# Tuning a nanobody against a Planctomycetota DUF5678 protein

The surface this nanobody covered was a short stretch of exposed β-strand, flanked by helices and the target's N-terminus, with hydrophobic side chains in the middle and arginines around the rim. The target was a DUF5678 domain-containing protein from a Planctomycetota bacterium, possibly just one domain of it. All structures and binding effects here came from computational prediction, not laboratory measurement.

Target sequence: MISAEFRANRQNFPEAELEKYRGHWVAFRADGRSIIAHAATIEDLQQRLAEQSHKPDEVVVERVLDEDSCLGAEEL

Starting nanobody: QVQLVESGGGLVQTGDSLRLSCAASGRTDSILSMGWFRQAPGKERELVAAINFIFGTTYYADFAKGRFTISRDNAKNMLYLRMSSLKPEDTAVYYCAASRYSLLSLNRRDYDYWGQGTQVTVSS

A model of the two together, with the target as the first chain:
């Protein structure tokens, strides 16, 4: 279960900070207070998490949406 | 923007096996966990099995351990649930679910996308 603390901190996480990672996968601390890793691919993120010896219960991973890659928003 | 469509349900006998399939479409690159839930009449929806895409870990409810296997085919955007040694108490609607988070939890409230469900009925 994603903790109530994570949800509160994630909801309040600065949007300007998230915007830096559009289209990337980000790993948050399990409490949601900070991003501790990011990558352009899932495979790269998995490698970085392994290199930092992060356990599955220490992070919550999310993809930062890249709305500019949505073809449906670009009417032709 | 994610659609999930289950298939493979039906009527089977006690002791039979059955494989459920879930086809995912849309913005599937945002999905980091998937799972199967079930709901029997008069009961709350409960987790059956889940898989975390980041760590590759699988989770099973106690009733499913040793009888059910969750798997996925990433290239086809398919999630499967192989159910063996089926019992009448496994009778339920089975739902495919997906989350934008890498979940370790069994909580249905952490899943963002849901299929319509497929009925599994196990006769005695």
């Amino acid at each position: 279960m994603i903790s109530a603390e994570f949800r509160a901190n994630r909801q309040n996480f600065p949007e300007a900070e998230l915007e830096k990672y559009r289209g990337h996968w980000v790993a948050f601390r399990a409490d949601g207070r900070s991003i501790i890793a990011h990558a352009a691919t899932i495979e790269d993120l998995q490698q970085r998490l392994a290199e930092q010896s992060h356990k599955p219960d220490e992070v919550v991973v999310e993809r930062v949406l890249d709305e500019d890659s949505c073809l449906g928003a670009e009417e032709l | 923007q994610v659609q999930l469509v289950e298939s493979g349900g039906g009527l089977v006998q006690t002791g039979d096996s059955l494989r459920l399939s879930c086809a995912a479409s849309g913005r599937t690159d945002s999905i980091l966990s998937m799972g199967w839930f079930r709901q029997a009449p008069g009961k709350e929806r409960e987790l059956v099995a889940a898989i975390n895409f980041i760590f590759g870990t699988t989770y099973y409810a106690d009733f499913a351990k040793g009888r059910f296997t969750i798997s996925r085919d990433n290239a086809k955007n398919m999630l499967y649930l192989r159910m063996s040694s089926l019992k009448p108490e496994d009778t339920a609607v089975y739902y495919c679910a997906a989350s934008r988070y890498s979940l370790l939890s069994l909580n249905r409230r952490d899943y963002d996308y849901w299929g319509q469900g497929t009925q599994v009925t196990v006769s005695s």

Numbering runs sequentially along each chain, without an antibody numbering scheme. Mutations always refer to the binder, and each step was compared with the running best.

In the starting model, CDR1 lay by the target's W25 and R63, and CDR2 by its Q46 and P56. CDR3 reached the target's N-terminus, and its S102 made a backbone hydrogen bond with the target's strand at V61.

## Step 1: L32I/R100P

The way I read the prediction, L32I/R100P was a large loss for binding. In CDR1, L32 had rested against the target's W25, V61 and E62, while R100 in CDR3 only grazed target residues V61 to R63. The variant could not be placed reliably, so there were no new contacts to inspect. Isoleucine branches closer to the backbone than leucine, and proline restricts a loop's shape, so either could have been responsible. The starting design stayed.

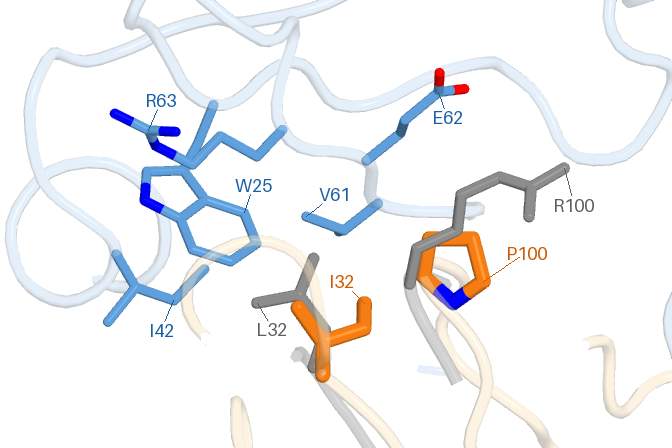
L32I/R100P near target W25, V61, E62 and R63, with old side chains in gray, new ones in orange and target residues in blue. In every panel, a dashed line is a polar contact in that particular model; only those that persist from model to model count as bonds in the text.

## Step 2: R109E

Once R109E was in the sequence, predicted affinity was essentially unchanged. This CDR3 position only brushed the target's R7, before and after, although the neighbouring binder residue D110 lost a hydrogen bond to the backbone of target I2. An acid near an arginine looks attractive on paper, but no salt bridge formed. The mutation was not kept.

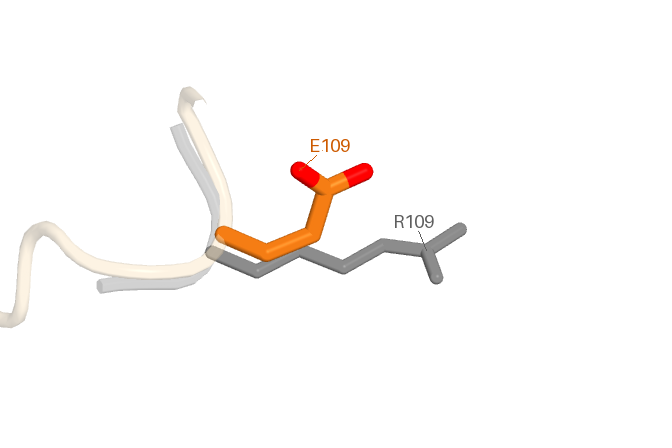
R109E, with no target residue close enough to be drawn.

## Step 3: L103T

Applied to this binder, L103T was predicted to be highly beneficial. Both leucine and threonine sat against the target's I2 at this CDR3 position. Elsewhere, the binder's F55 picked up target L49, L104 left target P56 and D57, and S105 eased away from target M1.

Those contacts do not obviously explain so large a gain. My guess is that threonine, smaller and comfortable in an extended backbone, let the loop settle better beside the target's strand. L103T became the running best.

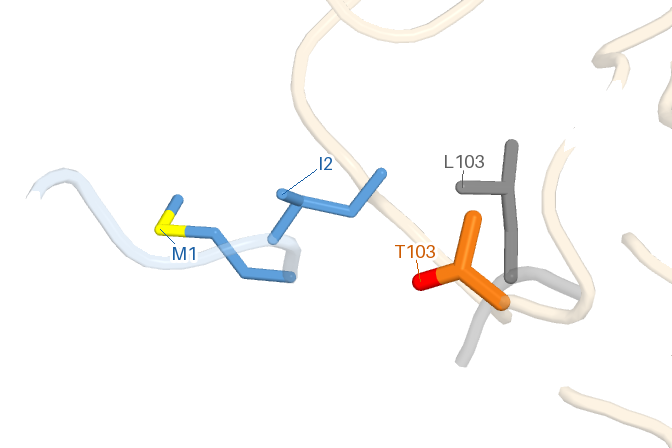
L103T beside the target's M1 and I2.

## Step 4: I54F/F55N

The I54F/F55N variant's modelled engagement with the target faded sharply. In CDR2, F54 kept isoleucine's backbone hydrogen bond to target Q46 and its contact with V61, and added packing against I42, Q46 and L49. N55, however, only skimmed target P56, where phenylalanine had covered L49, K55, P56 and V59.

Losing that ring from a largely hydrophobic patch is a plausible cause, though crowding by F54 cannot be excluded. Both mutations were dropped.

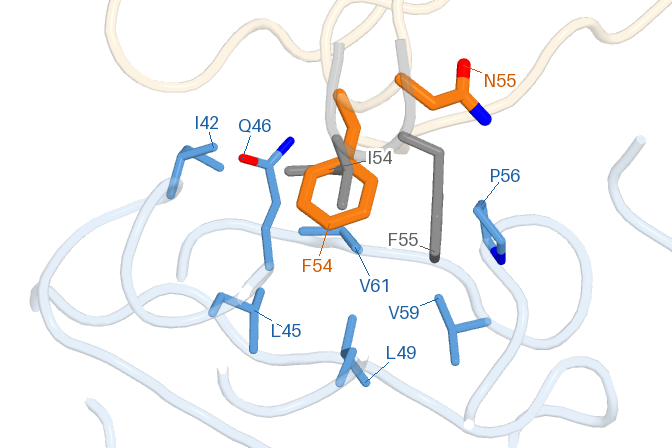
I54F/F55N among the target's I42, Q46, L49, P56, V59 and V61.

## Step 5: F55H/Y101D

As I see the model, F55H/Y101D was a major loss for binding. No dependable pose emerged. Histidine made the ring at position 55 smaller and more polar, while aspartate replaced a CDR3 tyrosine that had lain against the target's I2, F6, V60 and E62. A negative charge would be expected to sit badly among nonpolar side chains and next to a glutamate, but the pair did not separate the effects. Neither was kept.

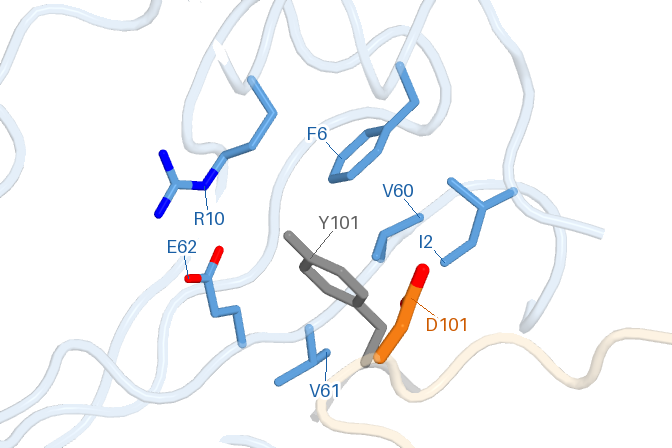
Y101D, with the variant laid onto the earlier design's pose, near target I2, F6, V60 and E62.

## Step 6: S105Y

With S105Y in the sequence, predicted affinity was much lower. This CDR3 serine had only a glancing contact with target M1, and tyrosine had an equally faint one with I2. The ring found nothing substantial to pack against, but that does not explain the size of the drop. Serine stayed.

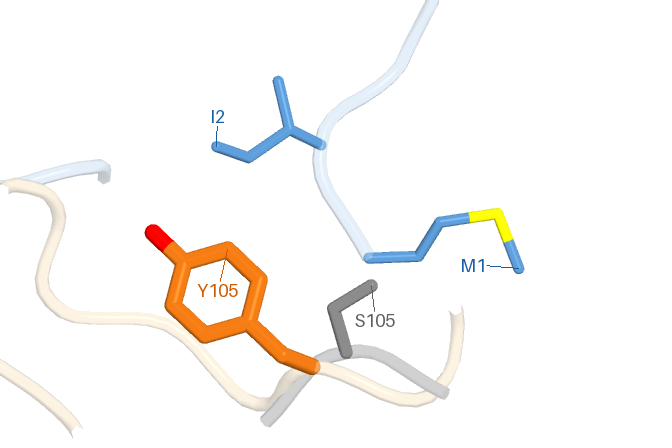
S105Y next to the target's M1 and I2.

## Step 7: R109E

Applied to the running best, which now carried T103, R109E was predicted to be neutral. Arginine had grazed the target's R7, and glutamate made no consistent contact at all. Position 109 seemed too peripheral for its charge to matter much, and the mutation was again left out.

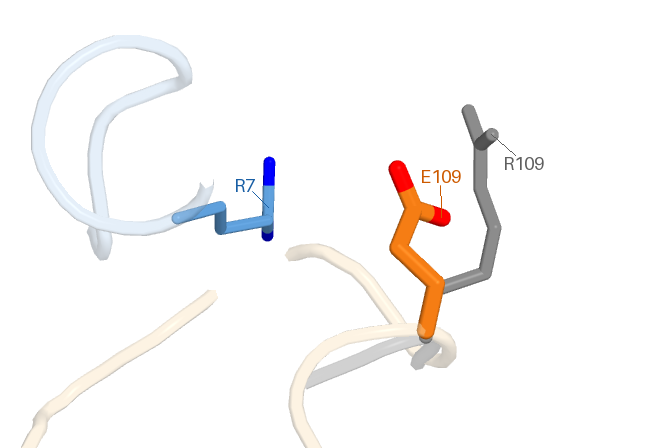
R109E and the target's R7.

## Step 8: R27K/I54V

The R27K/I54V variant's predicted engagement remained steady. In CDR1, R27 had been near the like-charged target R63, whereas K27 only brushed target A73. V54 preserved both the backbone hydrogen bond to target Q46 and the packing against V61, which suggests a smaller aliphatic side chain could do the same job. The running best was unchanged.

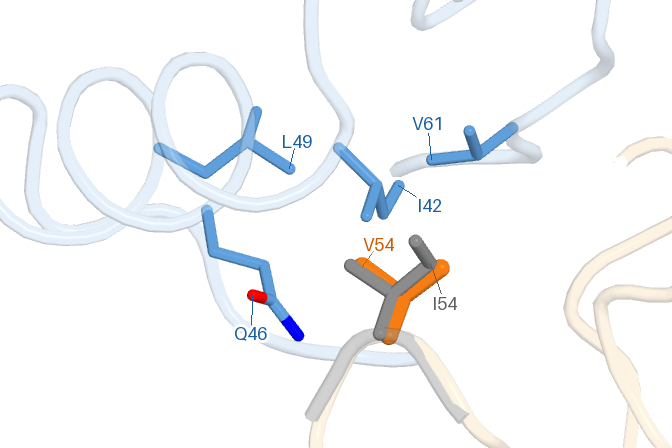
I54V facing the target's I42, Q46, L49 and V61.

## Step 9: F55D

Going by the prediction, F55D was a clear loss for binding. Aspartate held no lasting contact where phenylalanine had covered the target's L49, K55, P56 and V59. The binder's I54 reached target I42 but lost its backbone hydrogen bond to Q46, and binder R100 moved against target E62 and near the like-charged R10.

This single mutation supported the idea that position 55 needed a nonpolar face, consistent with the pairs containing asparagine and histidine. F55 stayed.

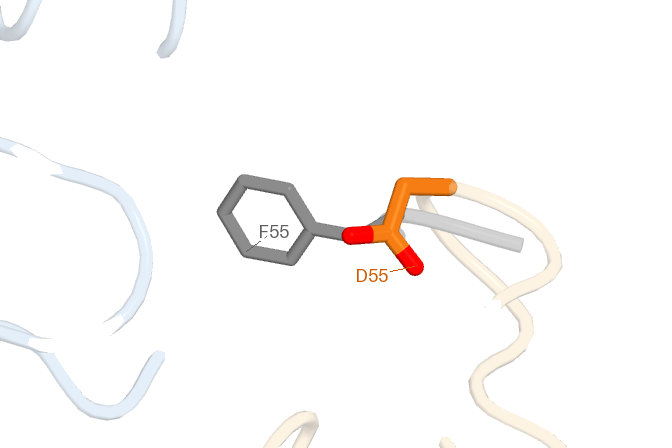
F55D, with the old binder laid onto the new pose and no target residue close enough to be drawn.

## Step 10: L32P/S105R

Once L32P/S105R was in place, computed affinity was about the same. P32 kept target W25 but gave up V61 and E62, while R105 made a backbone-to-backbone hydrogen bond with target M1, which serine had hardly reached. The binder's S30 gained a hydrogen bond to target R63 and its I54 met W25 and I42, but its S102 lost some of its hold on V61.

Gains and losses may have cancelled. The pair also suggested that bulk alone was not the trouble with S105Y. It was not carried forward.

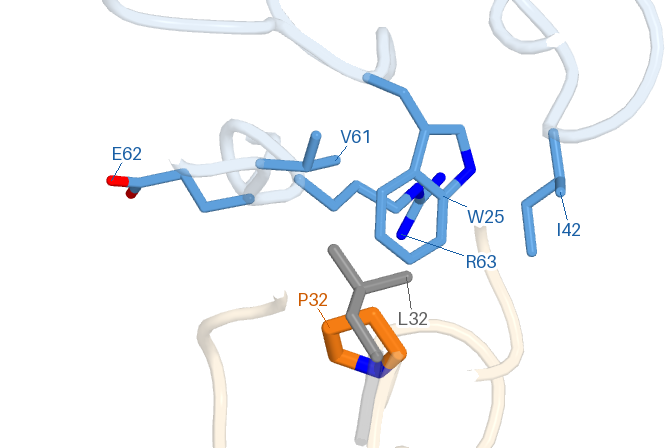
L32P near the target's W25, V61, E62 and R63.

## Step 11: L32V

On this binder, L32V was predicted to be strongly detrimental. Valine retained target W25 but lost V61 and E62, and the binder's I54 gained target I42. Proline had lost the same contacts without an overall penalty, albeit alongside S105R, so shorter reach may not be the whole story. Valine's branching at the β-carbon may have suited this spot in CDR1 poorly. It was discarded.

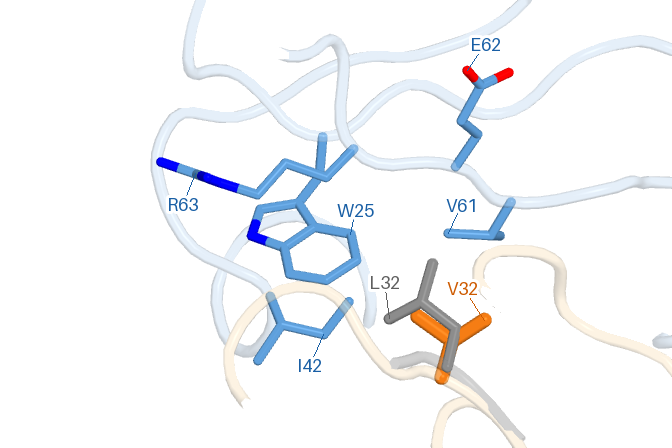
L32V beside the target's W25, V61 and E62.

## Step 12: L32I

The L32I variant's predicted engagement fell away steeply. Where leucine had nestled against the target's W25, V61 and E62, the isoleucine variant gave no trustworthy pose. The two are isomers with similar hydrophobicity, so shape is the likelier explanation, and isoleucine shares valine's β-branch. This mutation alone could have accounted for the result of step 1. Leucine stayed.

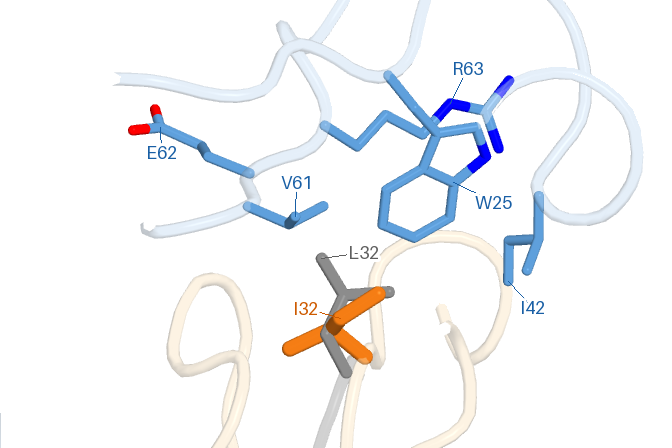
L32I near the target's W25, V61, E62 and R63.

## Step 13: D110S

To my eye, D110S was a large predicted loss for binding. In CDR3, D110 had formed a salt bridge with target R7 and leaned against I2. Serine still hydrogen-bonded to R7, but the charge pairing and the I2 contact went, as did binder F55's contact with target L49. A neutral hydrogen bond was apparently a poor substitute, so D110 was retained.

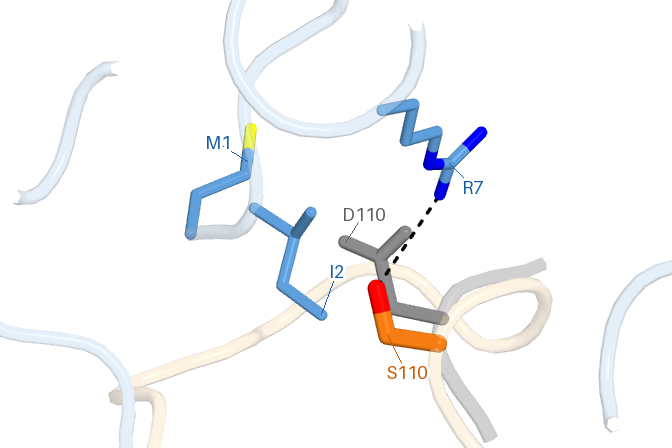
D110S with the target's M1, I2 and R7.

## Step 14: T57N

With T57N in the sequence, predicted affinity was higher. This CDR2 threonine had only skimmed the target's P56, whereas asparagine packed against it. The binder's R109 also came near target R7, a like-charge approach that evidently did not cancel the gain. The longer side chain and its flat amide may have fitted the proline ring better. T57N joined L103T in the running best.

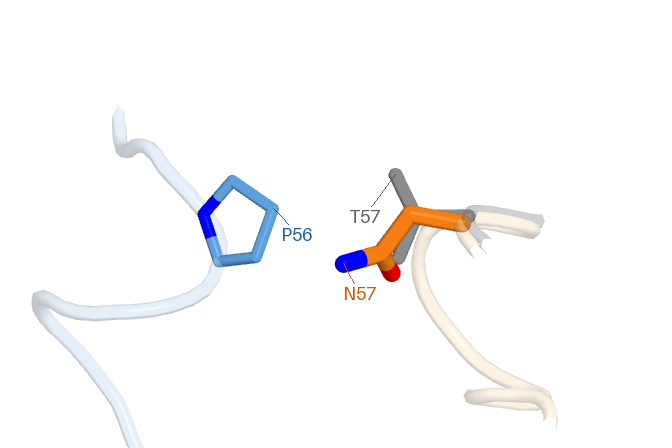
T57N against the target's P56.

## Step 15: S30L/L32I

Applied to the running best, S30L/L32I was predicted to be severely detrimental. In CDR1, L30 packed against target L65, which serine had only brushed. I32 kept target W25 and V61 but lost E62, and the binder's I54 gained contact with target Q46.

These modest changes do not explain the drop. L32I is the obvious suspect given step 12, which leaves S30L's own effect unknown. Both were dropped.

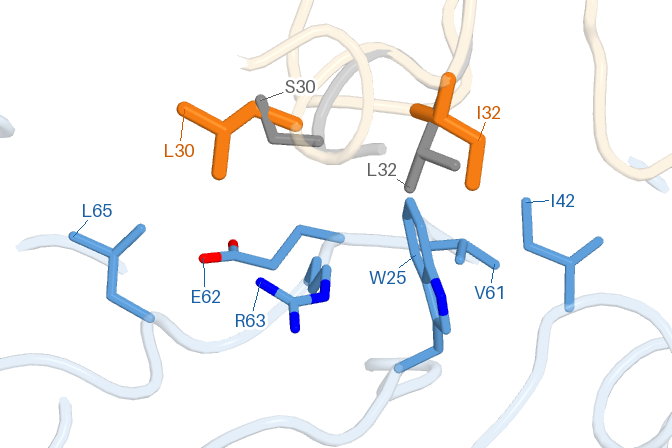
S30L/L32I near the target's W25, V61, E62, R63 and L65.

## Step 16: I54L/L104P

The I54L/L104P variant's modelled engagement with the target intensified. L54 kept the backbone hydrogen bond to target Q46 and the V61 contact, and added packing against I42 and Q46. In CDR3, L104 had scarcely reached target M1, but P104 rested against it and made a backbone-to-backbone hydrogen bond with I2. The binder's Y59 and T103 also gathered around M1, while its L32 lost target E62 and its F55 lost L49 and K55.

Proline may have shaped the loop to receive the N-terminus, and leucine may have filled its patch better, but neither was tested alone. Both were kept.

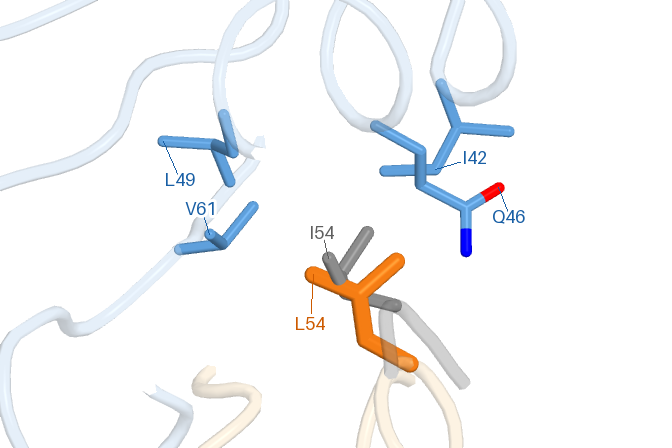
I54L among the target's I42, Q46, L49 and V61.

## The resulting design

The best design overall carried I54L/T57N/L103T/L104P. It was predicted to bind far better than the starting nanobody, with a confidently modelled interface.

Final sequence: QVQLVESGGGLVQTGDSLRLSCAASGRTDSILSMGWFRQAPGKERELVAAINFLFGNTYYADFAKGRFTISRDNAKNMLYLRMSSLKPEDTAVYYCAASRYSTPSLNRRDYDYWGQGTQVTVSS

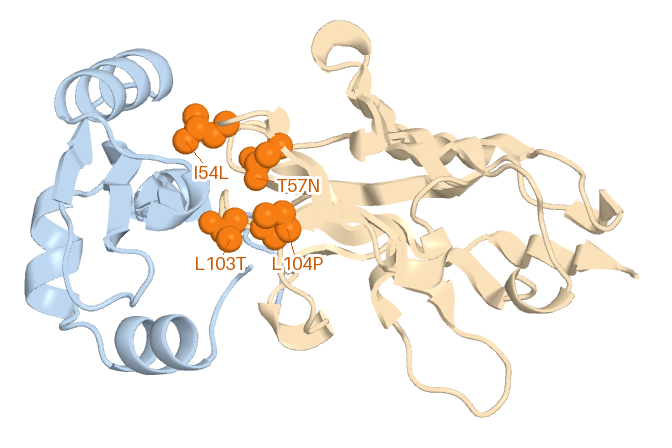
The whole final complex, with the target in pale blue, the binder in pale orange and the side chains that differ from the start as orange spheres.

## What this target wants from a binder

The predictions favored a CDR3 that followed the target's strand and cradled its N-terminus. In the final model, the binder's Y101 covered target I2, F6, V60 and E62, while S102, T103 and P104 hydrogen-bonded to the backbones of V61, V59 and I2, respectively. Threonine at 103 gave the largest predicted gain, and an acid at 110 was favored for pairing with target R7. The binder's D29 also held a salt bridge with target R63, though it was never varied.

In the other loops, the models favored leucine at 32 against target W25 and V61, an aliphatic residue at 54 by I42 and V61, and phenylalanine at 55 over P56 and V59. Asparagine at 57 helped, although its P56 contact did not persist in the final model.

The predictions argued against β-branched residues at 32, polar or charged replacements at 55, tyrosine at 105 and serine at 110. Aspartate at 101 looked risky but was only tried in a pair, and reversing the charge at 109 brought no predicted benefit.